# Editing a minibinder against peptide deformylase

The target is peptide deformylase from the Terrabacteria group.

Target sequence: MVRPIVKDAMFLGQPSEEAAKSDLSIANDLIDTLKAHVGHCVGLAANMIGEKKRIIAVCVGKSHLVMLNPEIVKSSTEQYEAEEGCLSLPGQRKTLRHEWVEVVYRDIKFRKQKNKFSGFTAQIIQHEIDHCNGVLI

Starting binder sequence: DEEIQEELVEISQDVVDEADYYVRRGELSEEQADELHDEFFDRRMQIIDAGSPEALREAAELREEYKRLIREAAARNAQ

Co-folded model of the target and the binder:
Amino acid sequence: MVRPIVKDAMFLGQPSEEAAKSDLSIANDLIDTLKAHVGHCVGLAANMIGEKKRIIAVCVGKSHLVMLNPEIVKSSTEQYEAEEGCLSLPGQRKTLRHEWVEVVYRDIKFRKQKNKFSGFTAQIIQHEIDHCNGVLI
Amino acid sequence: DEEIQEELVEISQDVVDEADYYVRRGELSEEQADELHDEFFDRRMQIIDAGSPEALREAAELREEYKRLIREAAARNAQ
Repeated sequence: MVRPIVKDAMFLGQPSEEAAKSDLSIANDLIDTLKAHVGHCVGLAANMIGEKKRIIAVCVGKSHLVMLNPEIVKSSTEQYEAEEGCLSLPGQRKTLRHEWVEVVYRDIKFRKQKNKFSGFTAQIIQHEIDHCNGVLI
Repeated sequence: DEEIQEELVEISQDVVDEADYYVRRGELSEEQADELHDEFFDRRMQIIDAGSPEALREAAELREEYKRLIREAAARNAQ
């Protein structure tokens, strides 16, 4: 189900909780919501649809990838400055991003996955994990 | 690059789906599946980190190796 985008900074500034297998319906809503914003949005965190669970959805190529409980376990030493925005906030903000990340997570069937991402995809993943930590960016 | 990342994700999902099939049937334990997944992920990361232009082919070969190892472990449990 497509969900409304949260604009409340006090809500968005709160850290999200670990997701359980019972939270997979939230992950499906997040994918539906991301697809409804194609062309405007390349990633979402669950708090942006009103759910304080550690769930993100990101575009990878032509696909949409869901990660429950994403954790960066390794990253490049090399970083670059990026300007980023999100649907919940006006304007853009500067931040430092790692060129690549290794991420452990649960997939849409709540199964363990480990993958390496680089470039813009890695940037999006880092951005959405920041939202899970209550970072307004 | 993003298309390569997409395909690498699909390869990993295929191995995970293979093990899950046998776990749901009671023919492979979750602990056995986790050990095989951890070995697969580690070797797959070595392929990606090497930066070879053959990384997708090598990852696909590794996928087939681990699908076979999964099936063999399930077959041994059924004996």

Every structure here is predicted, and every binding outcome is inferred from those predictions rather than measured.

## p.Arg44Lys

What consequence does p.Arg44Lys have for binding? Predicted binding becomes stronger. In the binder's second helix, arginine and the shorter lysine both hydrogen-bond to target Asn115. Elsewhere, binder Glu6 gains a hydrogen bond to the backbone of target Ser63, while binder Asp17 loses its salt bridge to target Lys109. This exchange does not clearly explain the gain. The variant becomes the reference, the best design so far, on which further edits are made.

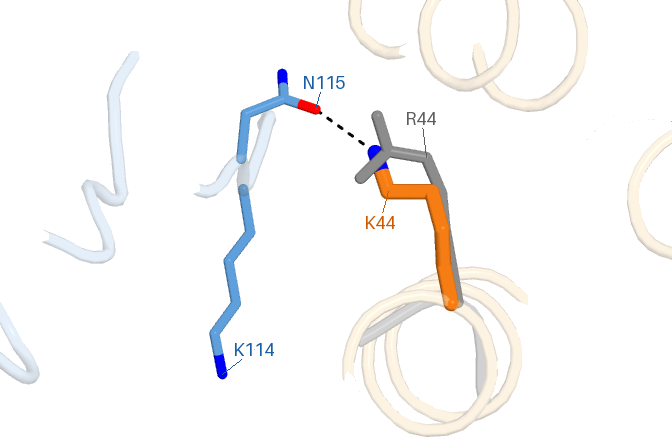
Close-up of p.Arg44Lys near target Lys114 and Asn115, with the old side chain gray, the new one orange and target residues blue. Here and below, any dashes link polar atoms that lie close in one sampled model; the description keeps to bonds found in a majority of the models.

## p.Asp38Arg

How would you characterise the effect of p.Asp38Arg? Very unfavourable: predicted binding suffers greatly. Binder Asp38, in the second helix, forms a salt bridge with target Lys112, whereas the arginine variant cannot be placed on the target with confidence. Turning an attraction into a meeting of positive charges is the likely cause. Asp38 stays.

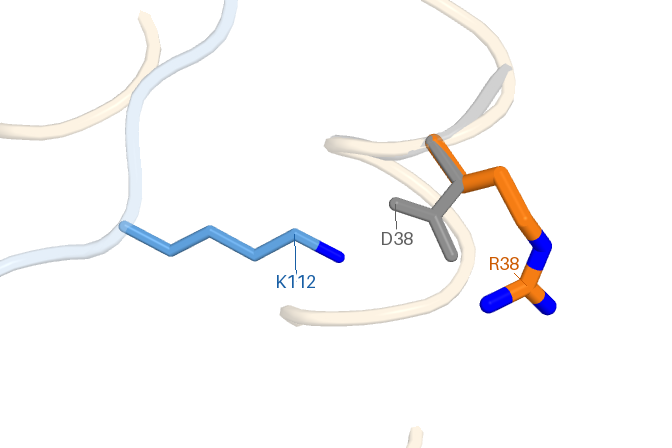
Close-up of p.Asp38Arg laid onto the reference's pose, with target Lys112.

## p.Phe41Asp

Is p.Phe41Asp an upgrade over the reference? No, it is a predicted downgrade. From the binder's second helix, Phe41 rests against target Gln113 and Lys114, while aspartate reaches only Lys114. Binder His37 and Lys44 gain hydrogen bonds to the target backbone at Lys112 and Lys114, respectively, but these apparently cannot replace a broad ring lying across the strand. Phe41 is kept.

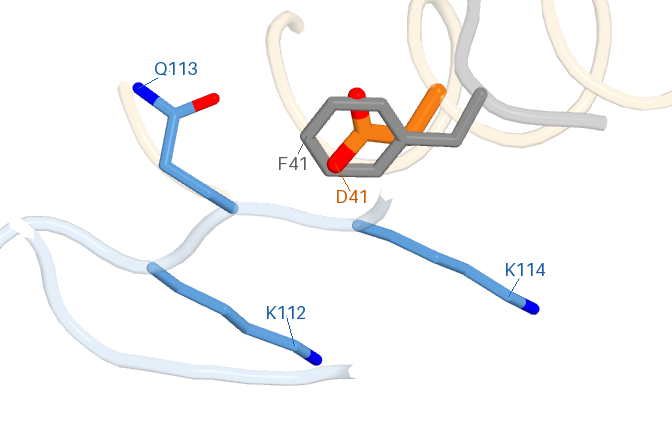
Close-up of p.Phe41Asp with target Lys112, Gln113 and Lys114.

## p.Gln13Ile

Does p.Gln13Ile hurt or help binding? It is predicted to help. Gln13, in the binder's first helix, only grazes target Leu65 and Gln113, and isoleucine makes similarly faint contact with target Arg111 and Gln113. Binder Asp20, however, gains a salt bridge to Arg111. Perhaps the nonpolar side chain helps position that arginine. This variant becomes the reference, carrying Ile13 and Lys44.

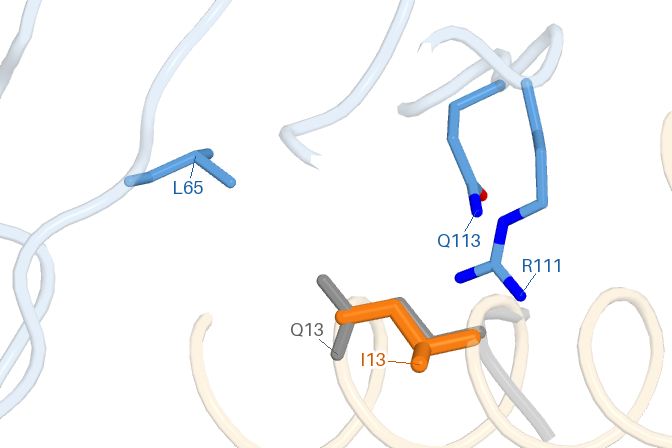
Close-up of p.Gln13Ile with target Leu65, Arg111 and Gln113.

## p.Gln5Met

What does p.Gln5Met do to affinity? It sharply reduces predicted affinity. Gln5, early in the binder's first helix, hydrogen-bonds to the backbone of target Ser118. Methionine gives up that bond and lies against target Phe117 and Thr121, while binder Val9 loses contact with target Leu65. The new nonpolar contact seems a poor trade for a well-placed amide and the neighbouring fit. Gln5 stays.

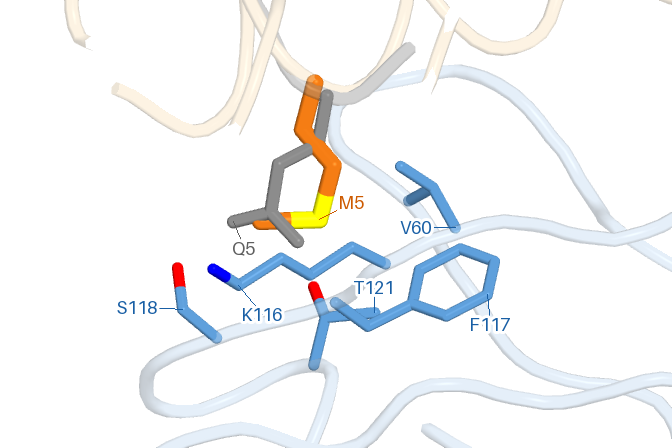
Close-up of p.Gln5Met with target Phe117, Ser118 and Thr121 among the residues drawn.

## p.Val9Ala

Would you regret ordering p.Val9Ala? Probably, since predicted binding gets much worse. Val9, in the binder's first helix, nestles against target Leu65 and Phe117, and with alanine no reliable bound arrangement emerges. A lone methyl group is probably too small to cover this hydrophobic patch. The reference keeps valine.

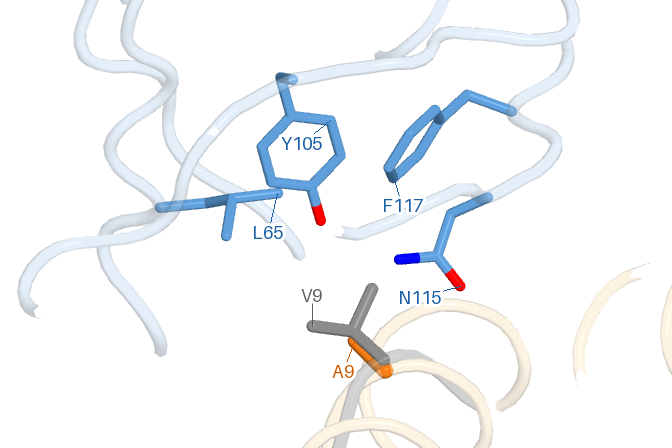
Close-up of p.Val9Ala laid onto the reference's pose, with target Leu65, Tyr105, Asn115 and Phe117.

## p.Leu8Gln

What follows for binding from p.Leu8Gln? Modelled binding becomes far weaker. Leu8, in the binder's first helix, merely brushes target Asn115, whereas glutamine hydrogen-bonds to the backbone of target Lys116. The contacts alone do not explain the loss. One possibility is that a nonpolar side chain here supports the binder's own fold. The edit is dropped.

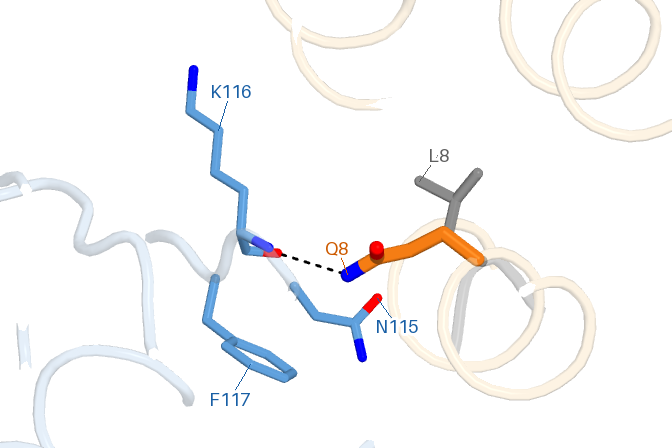
Close-up of p.Leu8Gln with target Asn115, Lys116 and Phe117.

## p.Met45Ile

How should we describe the effect of p.Met45Ile? Favourable: computed binding improves. Met45, in the binder's second helix, lies against target Glu102, Lys114 and Asn115. Isoleucine keeps Glu102 and Lys114 but exchanges Asn115 for Lys116, and binder Ser12 gains a hydrogen bond to Asn115. The compact, branched side chain may fit better between the lysines' hydrocarbon stems. Ile45 joins Ile13 and Lys44 in the reference.

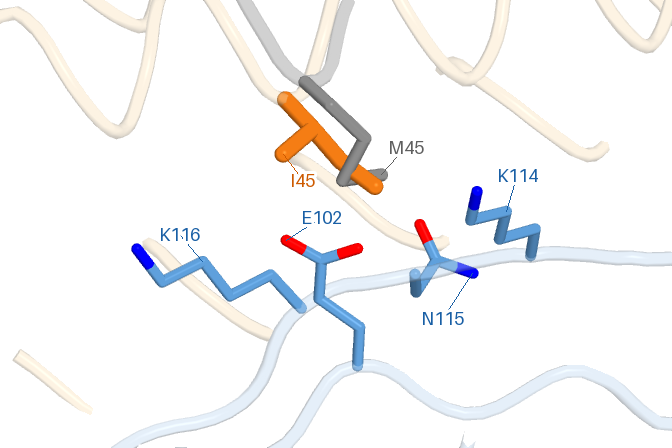
Close-up of p.Met45Ile with target Glu102, Lys114, Asn115 and Lys116.

## p.Glu27Asp

Does p.Glu27Asp count as an upgrade? No, the prediction is a sideways move. Position 27 sits in a binder loop, where neither acid makes lasting contact with the target, so shortening the side chain presumably matters little. The reference stands.

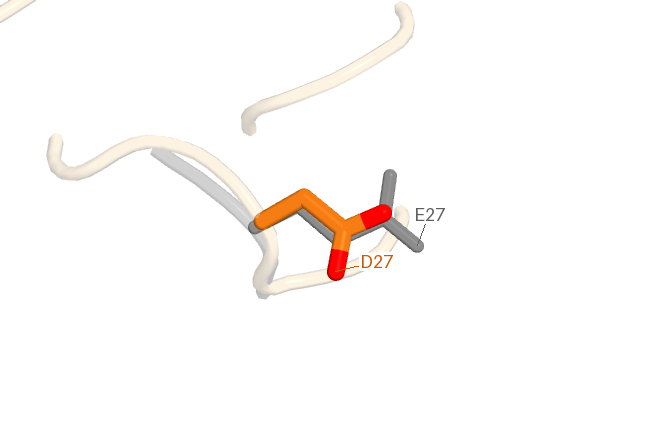
Close-up of p.Glu27Asp, with no target residue near enough to draw.

## p.Arg24Glu

Does p.Arg24Glu help binding or hurt it? Neither, according to the prediction. The edit reverses a charge in the binder's first helix, but neither side chain steadily engages the target. Unlike at binder position 38, there is no salt bridge to the target to lose. Arg24 stays.

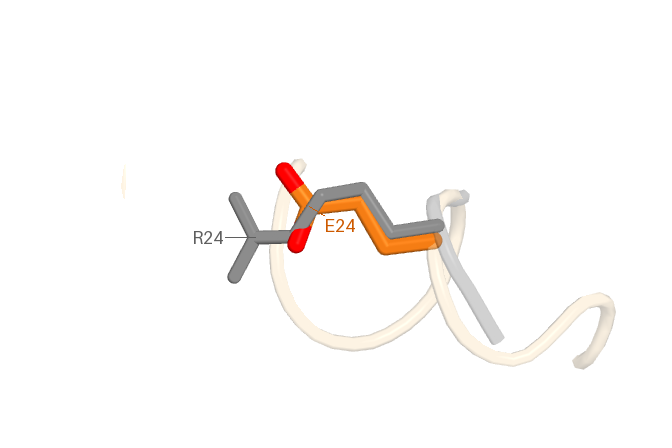
Close-up of p.Arg24Glu, with the target too distant to appear.

## p.Asp14Ser

What happens to affinity with p.Asp14Ser? Predicted affinity stays about level. Although it adjoins Ile13 in the binder's first helix, position 14 has no persistent target partner as aspartate or serine. Consecutive helical residues point about a hundred degrees apart, so neighbours can play very different roles. The edit is not kept.

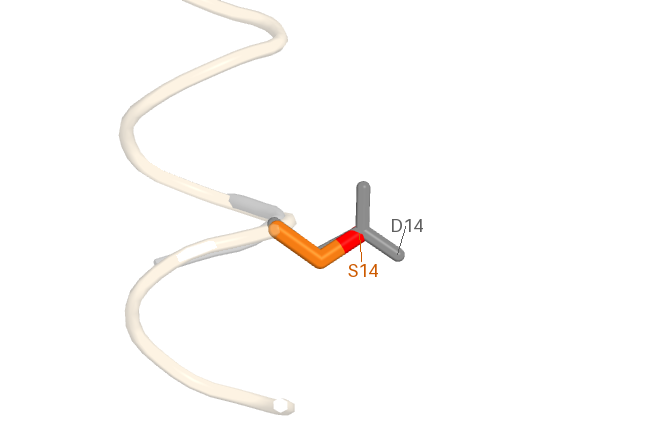
Close-up of p.Asp14Ser, with no target residue in drawing range.

## p.Gln32Glu

Is p.Gln32Glu an order you would regret? Not really, as expected binding is essentially unchanged. An amide in the binder's second helix becomes an acid, but neither holds a target contact, so the added charge apparently finds no partner. Gln32 remains.

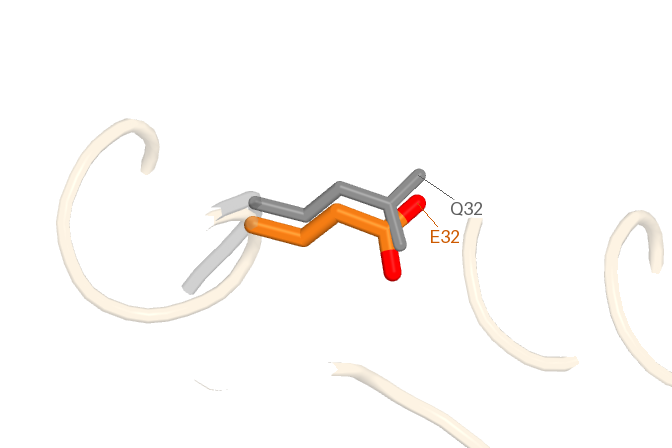
Close-up of p.Gln32Glu, with no target residue close enough to show.

## p.Gln46Glu

What consequence does p.Gln46Glu have? Practically none for predicted binding. Position 46 follows Ile45 in the binder's second helix, yet neither glutamine nor glutamate settles against the target. Being next in sequence to a residue that touches target lysines seems insufficient to make an acid useful. The reference is unchanged.

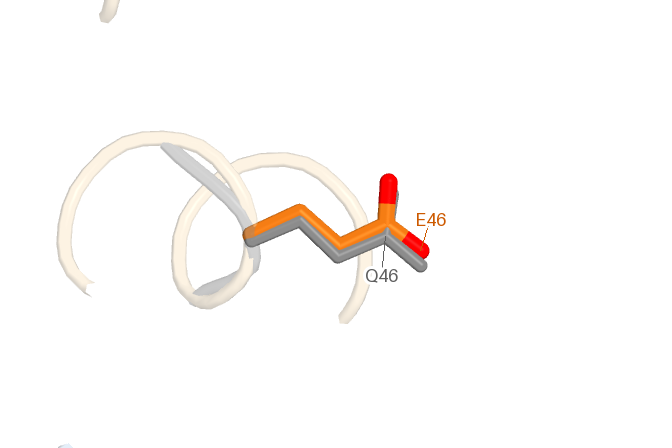
Close-up of p.Gln46Glu, with the target out of drawing range.

## p.Leu8Phe

How would you characterise p.Leu8Phe? Neutral: modelled binding is about the same. Like leucine, phenylalanine at this first-helix position only skims target Asn115, and binder Ser12 loses its hydrogen bond to that residue without evident cost. Set beside the glutamine variant, this suggests that nonpolar character matters more here than exact shape. Leu8 stays.

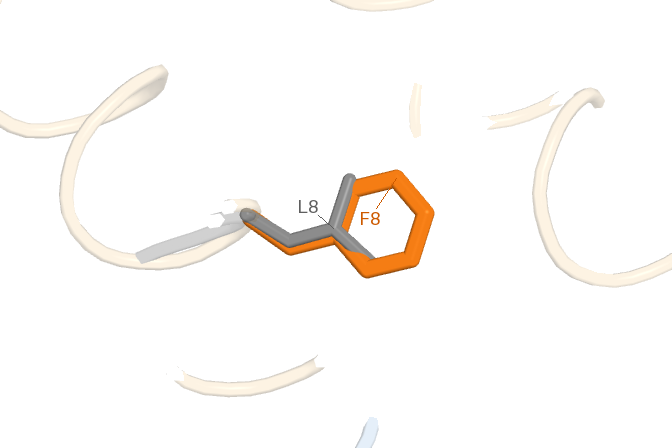
Close-up of p.Leu8Phe, with no target residue near enough to include.

## p.Leu36Phe

Is p.Leu36Phe a step up from the reference? No, it is a predicted step sideways. Leu36, in the binder's second helix, has no sustained contact with the target, and the larger ring gains none. The edit is left behind.

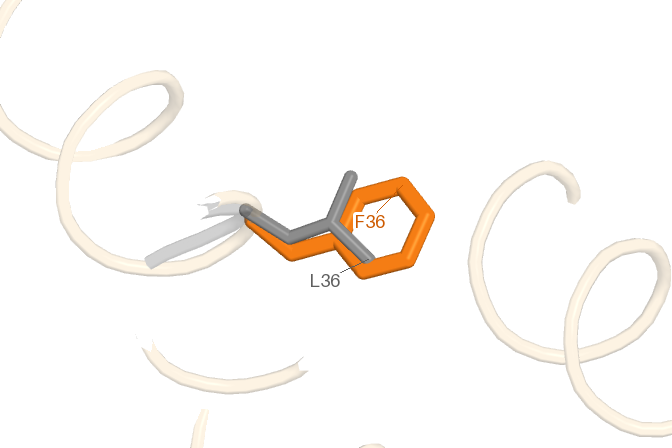
Close-up of p.Leu36Phe, with no target residue close enough to appear.

## p.Glu6Gln

Does p.Glu6Gln hurt or help? Neither, as far as predicted binding goes. Glu6, in the binder's first helix, leans on target Val60 and Ser63, hydrogen-bonding to the Ser63 side chain and the backbone of target Lys62 and Ser63. Glutamine preserves all of this except the Ser63 backbone bond. Reach and polarity therefore seem more important than charge. The reference retains Glu6.

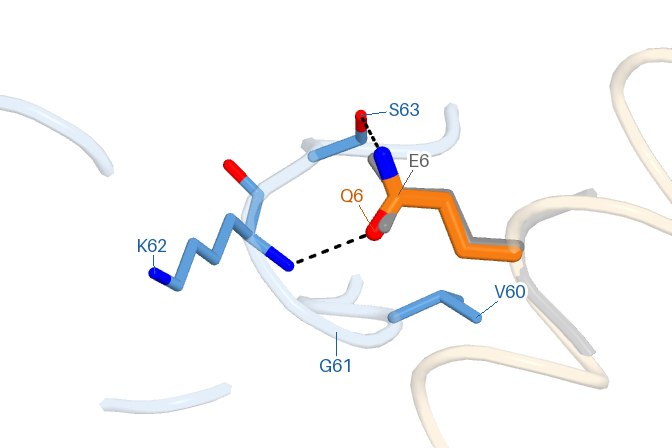
Close-up of p.Glu6Gln with target Val60, Gly61, Lys62 and Ser63.

## p.Gln5Asn

What does p.Gln5Asn do to affinity? It lowers computed affinity. Asparagine keeps this first-helix position's hydrogen bond to the backbone of target Ser118 and adds another to target Thr121, so the contacts do not account for the loss. The shorter side chain may need a less comfortable approach to reach the backbone. Gln5 is kept again.

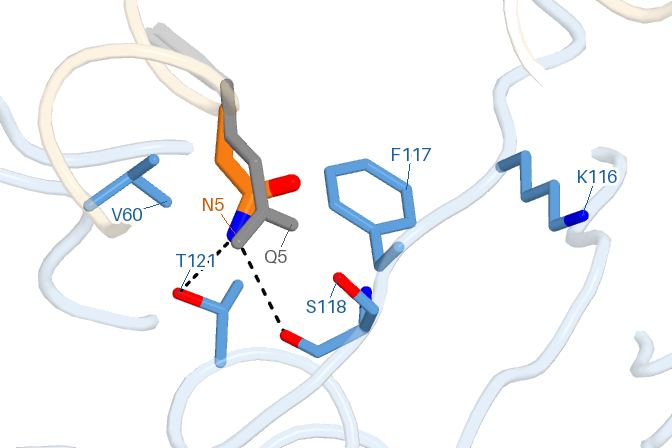
Close-up of p.Gln5Asn with target residues including Phe117, Ser118 and Thr121.

## p.Glu2Asp

Would ordering p.Glu2Asp be cause for regret? Not really, because predicted binding hardly moves. At the start of the binder's first helix, Glu2 hydrogen-bonds to the backbone of target Gly61, while aspartate bonds to target Thr121 instead. The exchange appears roughly even, and Glu2 stays.

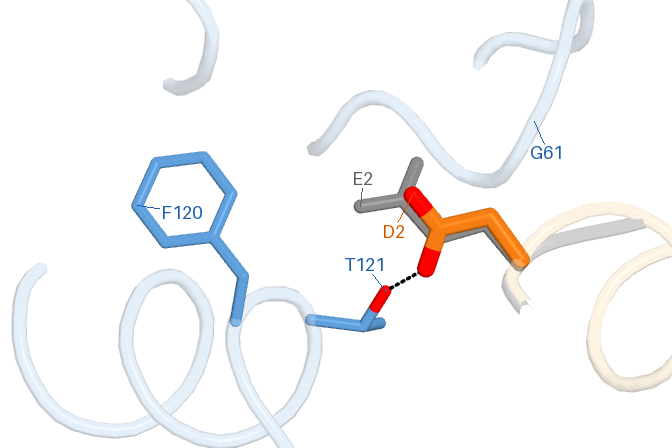
Close-up of p.Glu2Asp with target Gly61, Phe120 and Thr121.

## p.Gln13Ile/p.Arg44Lys/p.Met45Ile

The best design overall carries p.Gln13Ile/p.Arg44Lys/p.Met45Ile. It is predicted to bind far better than the starting design, and its interface is modelled with confidence.

Final binder sequence: DEEIQEELVEISIDVVDEADYYVRRGELSEEQADELHDEFFDRKIQIIDAGSPEALREAAELREEYKRLIREAAARNAQ

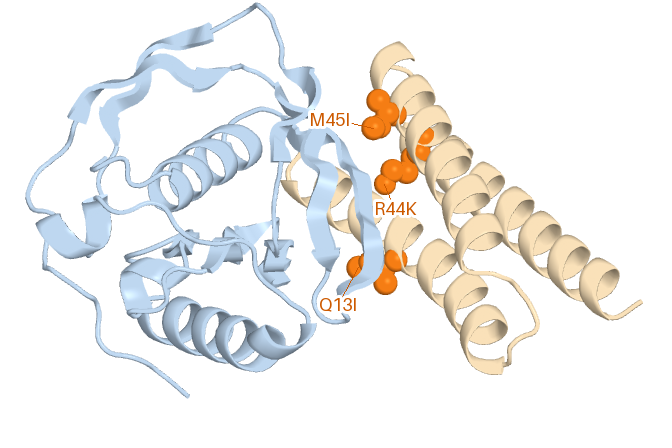
The whole final complex, with the target pale blue, the binder pale orange and the side chains changed by p.Gln13Ile/p.Arg44Lys/p.Met45Ile as orange spheres.

So what does this target want from a binder? Along the binder's first helix, the predictions favour Val9 covering target Leu65 and Phe117, an amide of glutamine's length at position 5 for the target Ser118 backbone, and glutamate or glutamine at position 6 beside target Ser63. They also favour nonpolar residues at binder positions 8 and 13, although both touch the target only lightly.

Along the second helix, they favour the ring of Phe41 across target Lys112 to Lys114, lysine over arginine at position 44 facing target Asn115, and isoleucine over methionine at position 45. Binder acids meet the target's positive charges: Asp17 and Asp20 pair with Arg111, Asp38 with Lys112, Asp42 with Lys114, and Asp49 with Lys116. Of these, only Asp38 is tested by an edit.

The predictions argue against making binder position 38 positive, shrinking Val9, making Leu8 polar, replacing Phe41 with a small acid, or exchanging Gln5 for methionine or asparagine. They show little to gain from the edits away from the interface, and an extra hydrogen bond does not by itself promise stronger predicted binding.